# Side-chain changes in a minibinder against a STAS/SEC14 domain protein

The target is a STAS/SEC14 domain-containing protein from Mycobacteriaceae, possibly a single domain of the full protein. Its binding site is mostly helical and hydrophobic, with additional loop and strand residues and a few acidic side chains.

Target sequence: MIEVLQDMPAGVAGIRVSGRVTANDFHQFTPALDRMLDTDEIRFVEVIGSDYEGFGPGGLLADVKQGFRTIKHLRGFKRTAVVTDKEWIGHTLHALAWMIPGEVALFGLDQIDAAKQWAAS

The binder has 67 residues and three helices. Starting sequence: LAKRLKALGAMALIHLAPEQVKDPAAIKQLIKDAVEEYAEENSEDFDSDDDKKEFVNAILNAFDAIQ

Here is the predicted structure of the unmutated complex.
């Protein structure tokens, strides 16, 4: 499941992912993604819940394809906060951080307010 | 462009749970097919065939790095 977060600082877009993320979840998220990409400075928070289990049907392919929608806007990415207690996400992010544009930071689930403020700064 | 596209592959990979990678070669091929399809459908986004190859290889290398 992908949920668009409503209680975000000005200029910050946020989502929460939980359970399994499917192709349908990414299709429903596309309008929110397009709104985020239409800004001069992209500030993003992704909360990956403790109940997140990975991709559901078509999820990996849809995630990759949605990345292609962001390609012309990568220059605008300023800050991305990843909020999770999943250890394997932290390891993957550490391994791949050099590839990610802007500033990327990892926060624990008990640090979500700090993550929001850091993304907004 | 190729540097920016590498970032997109990296972001997708943080969502991939290790337990779901039972056949790494099959998943790698799925990713390769999707990325190559995108590169061919959007050739105007790339400066050359070498840029396309670099793009595809960067994403596949990122997948290998997390195995």
């Amino acid at each position: 499941m992908i949920e668009v977060l409503q209680d975000m600082p000005a200029g910050v877009a946020g989502i929460r992912v939980s359970g399994r993320v499917t192709a349908n979840d990414f299709h429903q998220f596309t309008p929110a993604l397009d709104r985020m990409l239409d800004t001069d400075e992209i500030r993003f928070v992704e909360v990956i819940g403790s109940d997140y289990e990975g991709f559901g049907p078509g999820g990996l392919l849809a995630d990759v394809k949605q990345g292609f929608r962001t390609i012309k806007h990568l220059r605008g990415f300023k800050r991305t906060a990843v909020v999770t207690d999943k250890e394997w996400i932290g390891h993957t992010l550490h391994a791949l951080a050099w590839m990610i544009p802007g500033e990327v930071a990892l926060f624990g689930l008990d640090q979500i307010d700090a993550a929001k403020q850091w993304a907004a700064s | 462009l190729a540097k920016r596209l590498k970032a997109l592959g990296a972001m997708a990979l943080i969502h991939l749970a290790p337990e779901q990678v039972k056949d790494p070669a099959a998943i790698k091929q799925l990713i390769k097919d999707a990325v190559e399809e995108y590169a061919e459908e959007n050739s105007e986004d790339f400066d050359s065939d070498d840029d396309k190859k670099e793009f595809v290889n960067a994403i596949l290398n990122a997948f290998d790095a997390i195995q």

Every structure and binding outcome described here comes from computation, with no experimental measurement. Each trial modifies the incumbent, the best design so far, and is compared with it.

## Trial 1: I14Y+D45Q

The I14Y+D45Q variant is a predicted regression from the starting design, which remains the incumbent. Before the changes, binder I14 in helix 1 rests against target T92, and binder D45, in a loop, only grazes target K72. The variant cannot be placed reliably on the target. Tyrosine may be too bulky at position 14, but the effects of the two changes cannot be separated.

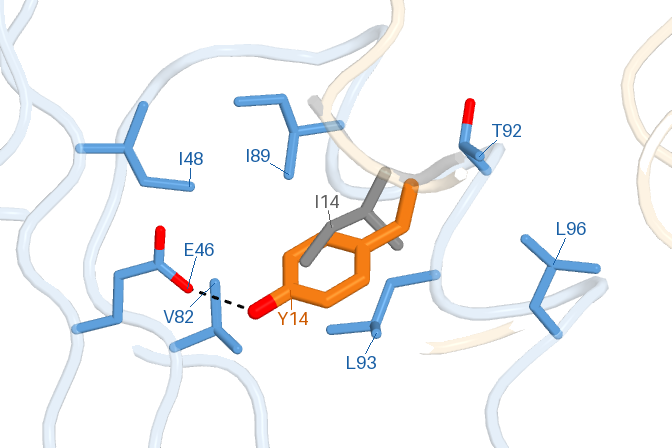
I14Y is shown near target T92, L93 and L96, with the old side chain gray, the new one orange and target residues blue. Throughout, dashed lines are the polar contacts of just the one model drawn; the description keeps to bonds found in a majority of the models.

## Trial 2: K6A+H15R

Predicted binding strength for K6A+H15R is far higher than for the incumbent, and both changes are carried forward. Binder position 6 touches target M99 as either lysine or alanine. At binder position 15, also in helix 1, histidine's hydrogen bonds to target E46 and D63 become salt bridges with arginine, while a backbone hydrogen bond to target Y52 persists.

Elsewhere, binder V35 gains contact with target F68, and binder R4 no longer lies near the like charge of target R75. A cation suits the two acidic residues, but neither change is tested alone, so the gain belongs to the pair.

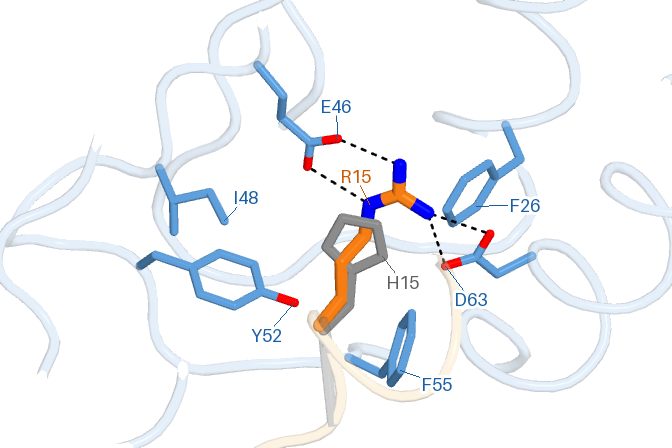
H15R is shown with target E46, Y52, F55 and D63.

## Trial 3: A17L

With A17L, the binder's predicted affinity falls, and the change is dropped. Binder A17, in the loop after helix 1, lies against target W88. Leucine instead reaches target Y52, E53, G54 and I89, and binder Q20 loses its packing against target F55. The larger side chain may disturb the seating of the loop.

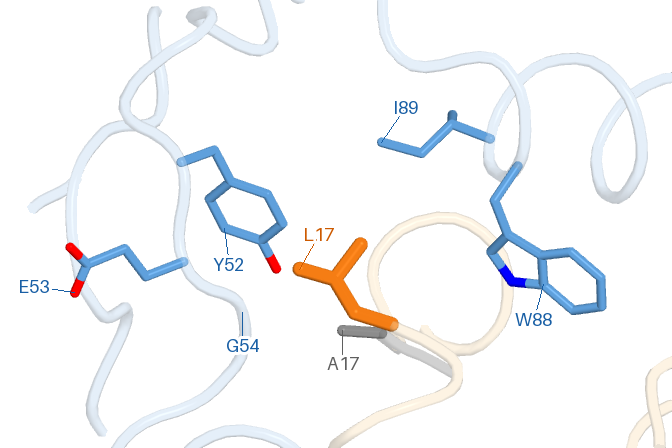
A17L is shown with target Y52, E53, G54, W88 and I89.

## Trial 4: Q20E

Once Q20E is introduced, binding is expected to decrease, so the incumbent stands. Binder Q20, in the same loop, lies against target G54 and F55 and hydrogen-bonds to the latter's backbone. Glutamate keeps these contacts and adds a salt bridge to target R20, so the contacts do not explain the loss. One possibility is that the added charge is costly to remove from water.

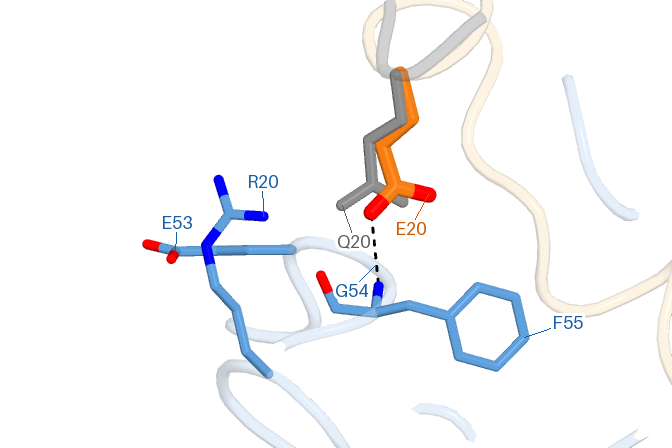
Q20E is shown with target R20, E53, G54 and F55.

## Trial 5: A17V

Bearing A17V, the binder is predicted to bind less strongly, and alanine stays. Valine preserves the contact with target W88 and adds target Y52 and G54. Losing W88 therefore cannot account for both this result and that of leucine. More likely, these branched side chains fit poorly beside the target loop.

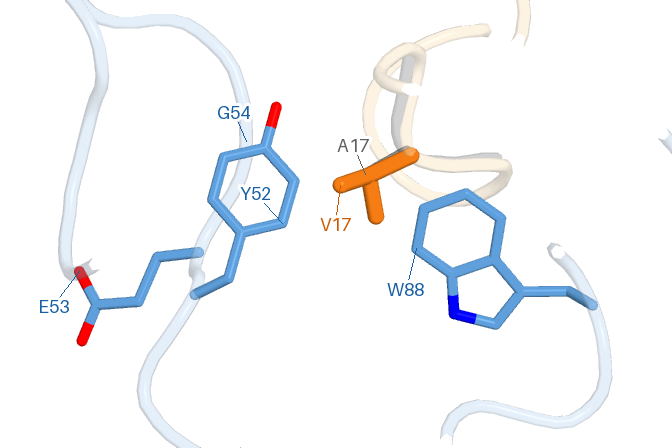
A17V is shown with target Y52, G54 and W88.

## Trial 6: Q20V

If Q20V is built in, the binder is predicted to be a far looser partner, and the change is dropped. Binder Q20 engages target G54 and F55, whereas the valine variant has no dependable bound arrangement. Glutamine and glutamate both hydrogen-bond to the target backbone here. Valine's short, nonpolar side chain cannot, which may explain its larger penalty.

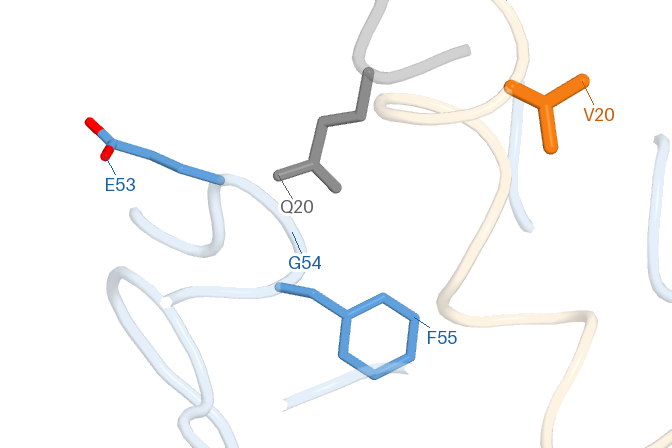
Q20V is laid onto the earlier design's pose beside target E53, G54 and F55.

## Trial 7: L16A

L16A is a large predicted regression from the incumbent, which is retained. Binder L16, at the start of the loop, sits against the ring of target F55. With alanine, the binder's position on the target becomes uncertain. This single change suggests that leucine's hydrophobic bulk helps anchor the loop.

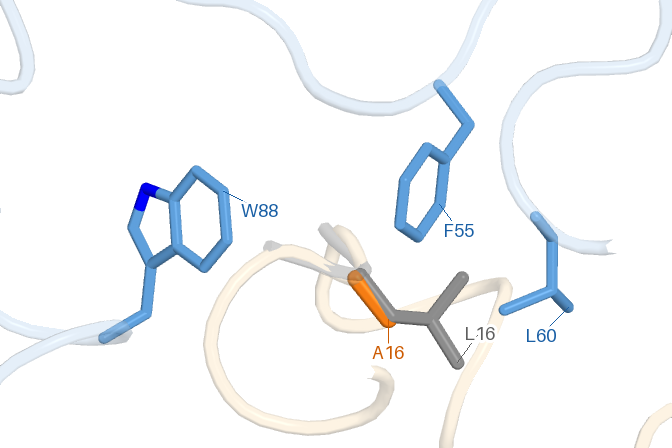
L16A is shown with target F55, L60 and W88.

## Trial 8: M11Y+P18L

Computed binding strength for M11Y+P18L is far lower than for the incumbent, and neither change is kept. In the incumbent, binder M11 in helix 1 touches target I100, and binder P18 in the loop touches target W88. The variant yields no reliable complex. Crowding by tyrosine or loss of proline's rigidity could each be responsible.

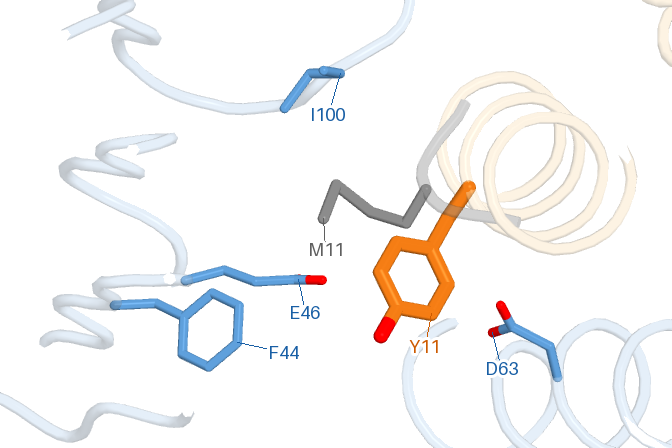
M11Y is laid onto the earlier design's pose beside target F44, E46, D63 and I100.

## Trial 9: A62E

With A62E, modelled affinity falls sharply, and the incumbent stands. Binder position 62 in helix 3 contacts target M99 before and after the change, but nearby binder I66 loses target T92. A carboxylate probably suits this hydrophobic patch poorly and may shift the end of the helix.

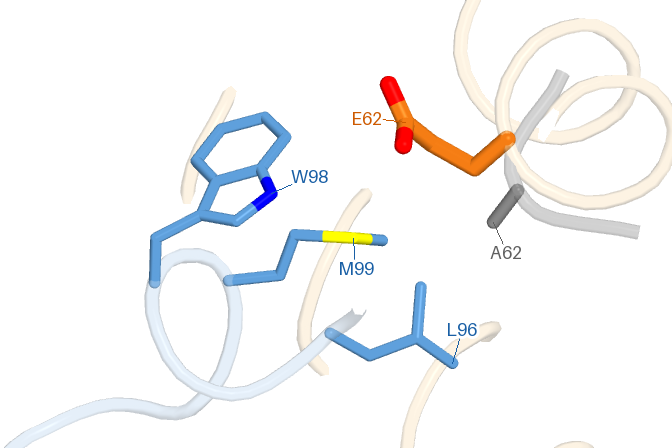
A62E is shown with target L96, W98 and M99.

## Trial 10: A12Y

Once A12Y is made, binding is expected to decrease, so alanine is retained. Binder A12 in helix 1 faces target D63 and V64. Tyrosine keeps both and reaches target L60, while binder L8 loses target I71. The ring may gain local contact at the expense of the fit along the helix.

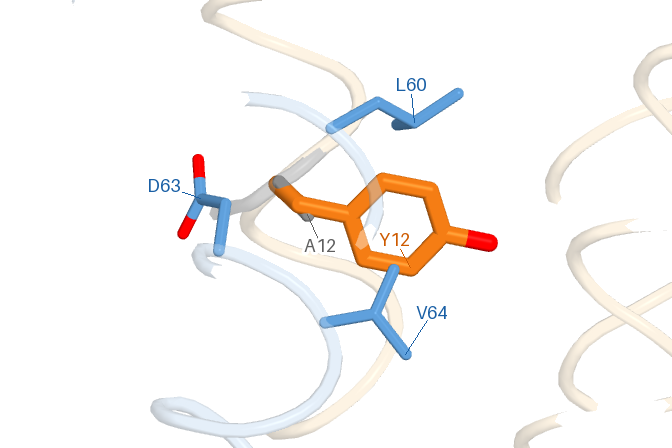
A12Y is shown with target L60, D63 and V64.

## Trial 11: E37D

Bearing E37D, the binder is predicted to bind with about the same strength, and the change is not adopted. Neither acid at binder position 37 in helix 2 makes a lasting contact with the target, which fits the tolerance of a shorter side chain. Binder L8 again loses target I71, so that loss alone is unlikely to explain the A12Y result.

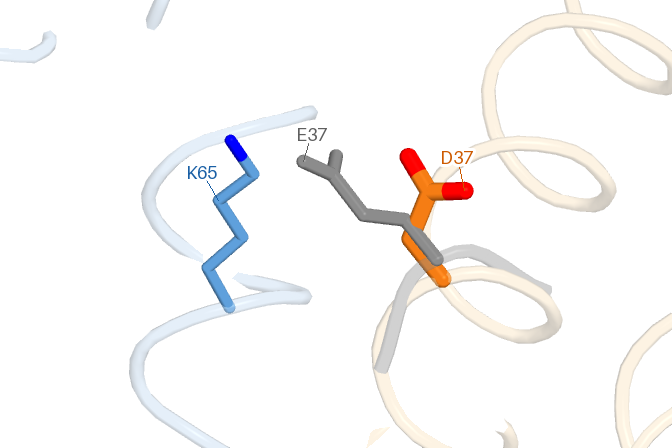
E37D is shown with target K65.

## Trial 12: M11W+R15M

If M11W+R15M is built in, the binder is expected to be a looser partner, and both changes are dropped. Tryptophan at binder position 11 keeps target I100 and adds target T80 and V82. Methionine at binder position 15 retains the backbone hydrogen bond to target Y52 and lies among target V17, E46, I48 and F55, but the salt bridges to target E46 and D63 disappear. The added packing may not repay leaving those acids without a polar partner, although the tryptophan could also contribute.

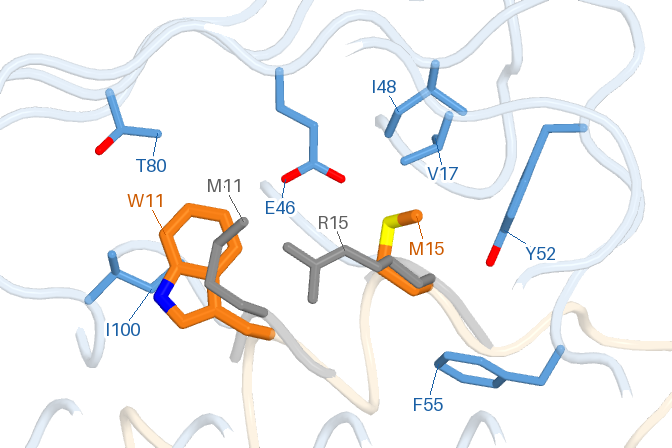
M11W+R15M is shown with target V17, E46, I48, F55, T80 and I100.

## Trial 13: V35Y

V35Y is a large predicted improvement, and the variant becomes the incumbent. Binder V35 in helix 2 touches only target F68, whereas tyrosine spans target V64 and F68. The binder's own F55, in helix 3, also gains target F68, and binder L8 trades target G67 and I71 for F77. The aromatic ring plausibly covers this hydrophobic helix face more fully than valine can.

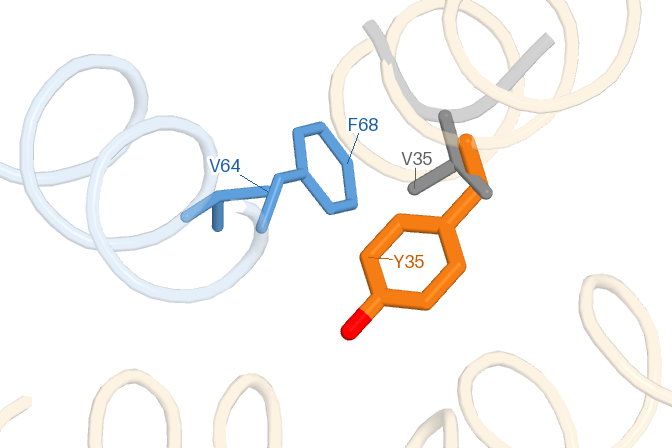
V35Y is shown with target V64 and F68.

## Trial 14: R15H+A17P

Predicted binding strength for R15H+A17P is about level with the incumbent, which stays in place. At binder position 15, hydrogen bonds replace the salt bridges to target E46 and D63. Proline at binder position 17 keeps target W88 and adds target G54. Binder L8 returns from target F77 to G67 and I71, and binder A12 regains target V64.

Histidine thus appears workable in this setting. Both changes may be neutral, or one may offset the other.

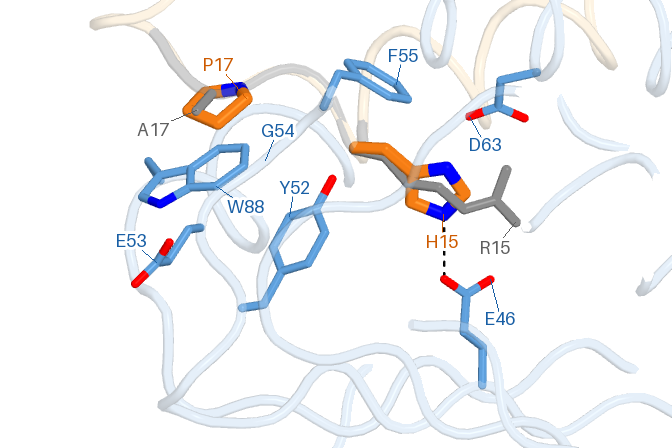
R15H+A17P is shown with target E46, G54, D63 and W88.

## Trial 15: Y35S

With Y35S, predicted affinity falls steeply, and tyrosine is retained. Serine loses target V64 and only brushes target F68. Among other shifts, binder I14 loses target T92, and the packing of binder R15 moves from target D63 to E46. Together with V35Y, this suggests that position 35 needs a side chain large enough to cover the hydrophobic surface.

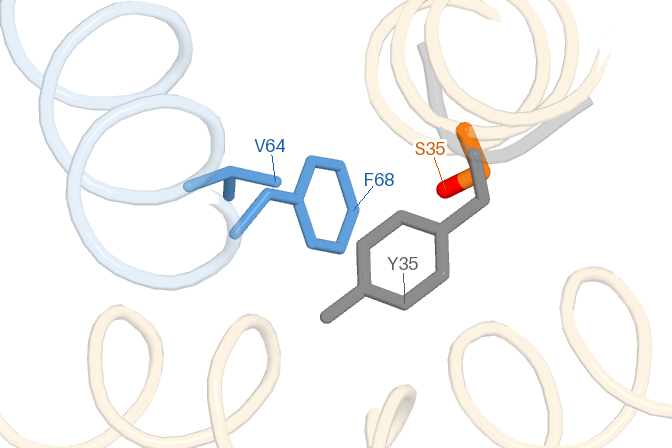
Y35S is shown with target V64 and F68.

## Trial 16: P18V+F55Y

Once P18V+F55Y is introduced, binding is expected to decrease greatly, so neither change is kept. In the incumbent, binder P18 meets target W88, and binder F55 meets target F68 and I71. No trustworthy placement emerges for the variant. Both trials that replace P18 fare badly, but each includes a second change, and here the added hydroxyl could be unfavorable in a nonpolar contact.

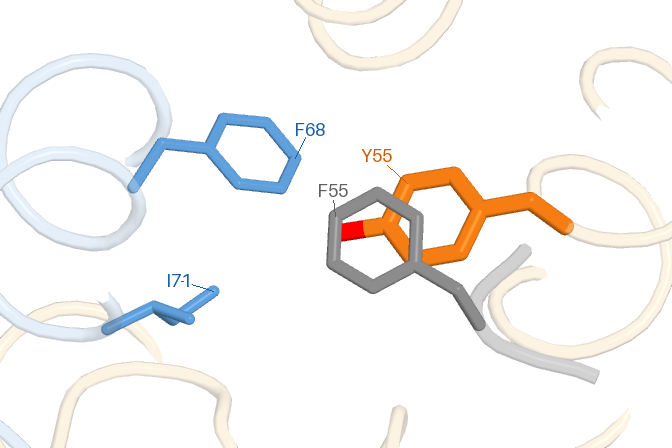
Binder F55Y is shown with target F68 and I71.

## Trial 17: A12R

Bearing A12R, the binder is predicted to bind far less strongly, and the incumbent stands. Binder A12 touches only target D63 in this incumbent. Arginine forms a salt bridge with that residue, hydrogen-bonds to its backbone and reaches target V64 and G67, while binder I14 gains target V82. These added contacts do not explain the loss. As with tyrosine, the likely difficulty is limited room between the helices.

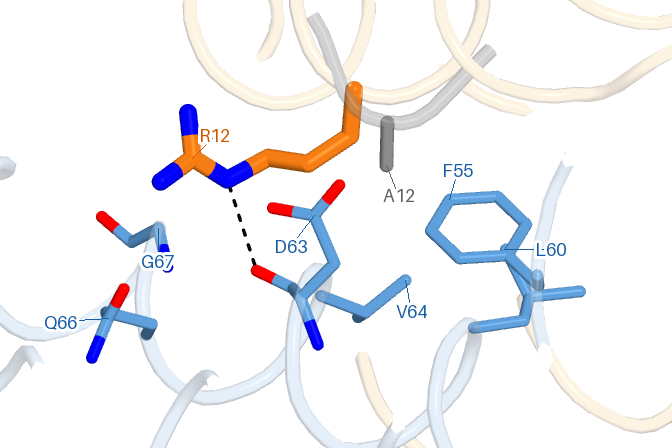
A12R is shown with target D63, V64 and G67.

## Trial 18: A12S

If A12S is built in, the binder is predicted to be an essentially unchanged partner, and alanine stays. Serine replaces the packing against target D63 with a hydrogen bond. Binder A10 gains target I100, and binder L8 loses target F77. Across the variants at position 12, small size appears to matter more than polarity.

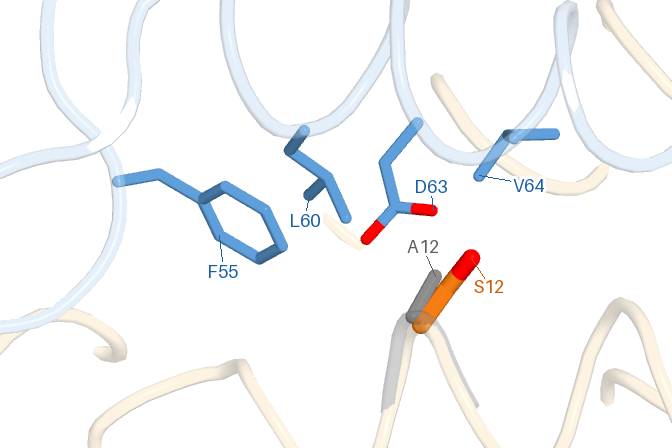
A12S is shown with target L60, D63 and V64.

## The best design and what the predictions favor

The best design overall is K6A+H15R+V35Y, from trial 13. It is predicted to bind far better than the start, and its interface is modelled with confidence.

Final sequence: LAKRLAALGAMALIRLAPEQVKDPAAIKQLIKDAYEEYAEENSEDFDSDDDKKEFVNAILNAFDAIQ

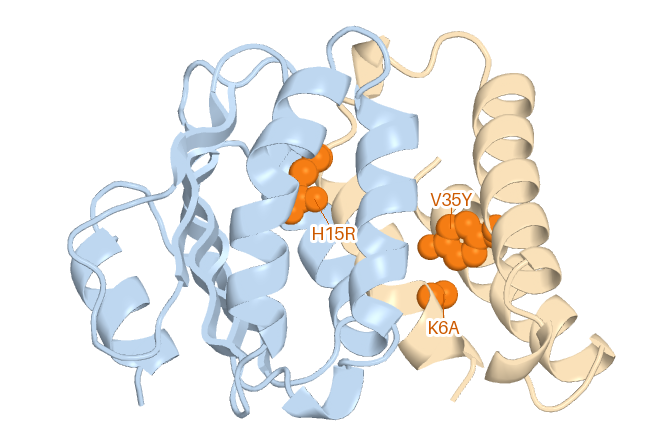
The final complex is shown with the target pale blue, the binder pale orange and the side chains changed by K6A+H15R+V35Y as orange spheres.

The predictions favor broad hydrophobic coverage around a polar contact with the target's acids. The clearest single gain comes from tyrosine at binder position 35, over target V64 and F68, with binder Y38 and F55 on the same target helix. Binder position 15 appears to want a hydrogen-bond donor for target E46 and D63: arginine serves in the best design, and histidine is comparable when paired with A17P. Binder L8, L13, I14 and I66 supply further nonpolar contacts, though none is tested alone.

In the binder loop, the predictions favor leucine at 16 against target F55, a compact residue at 17 and neutral glutamine at 20 to hydrogen-bond to the target backbone. Keeping binder P18 against target W88 is prudent, although the evidence comes only from paired changes. Binder position 12 should stay small, as alanine or serine, and alanine suits position 62.

The predictions disfavor bulk at binder position 12, leucine or valine at 17, shortened side chains at 16, 20 or 35, and glutamate at 20 or 62. Extra contacts, even salt bridges, do not by themselves raise predicted affinity for this target.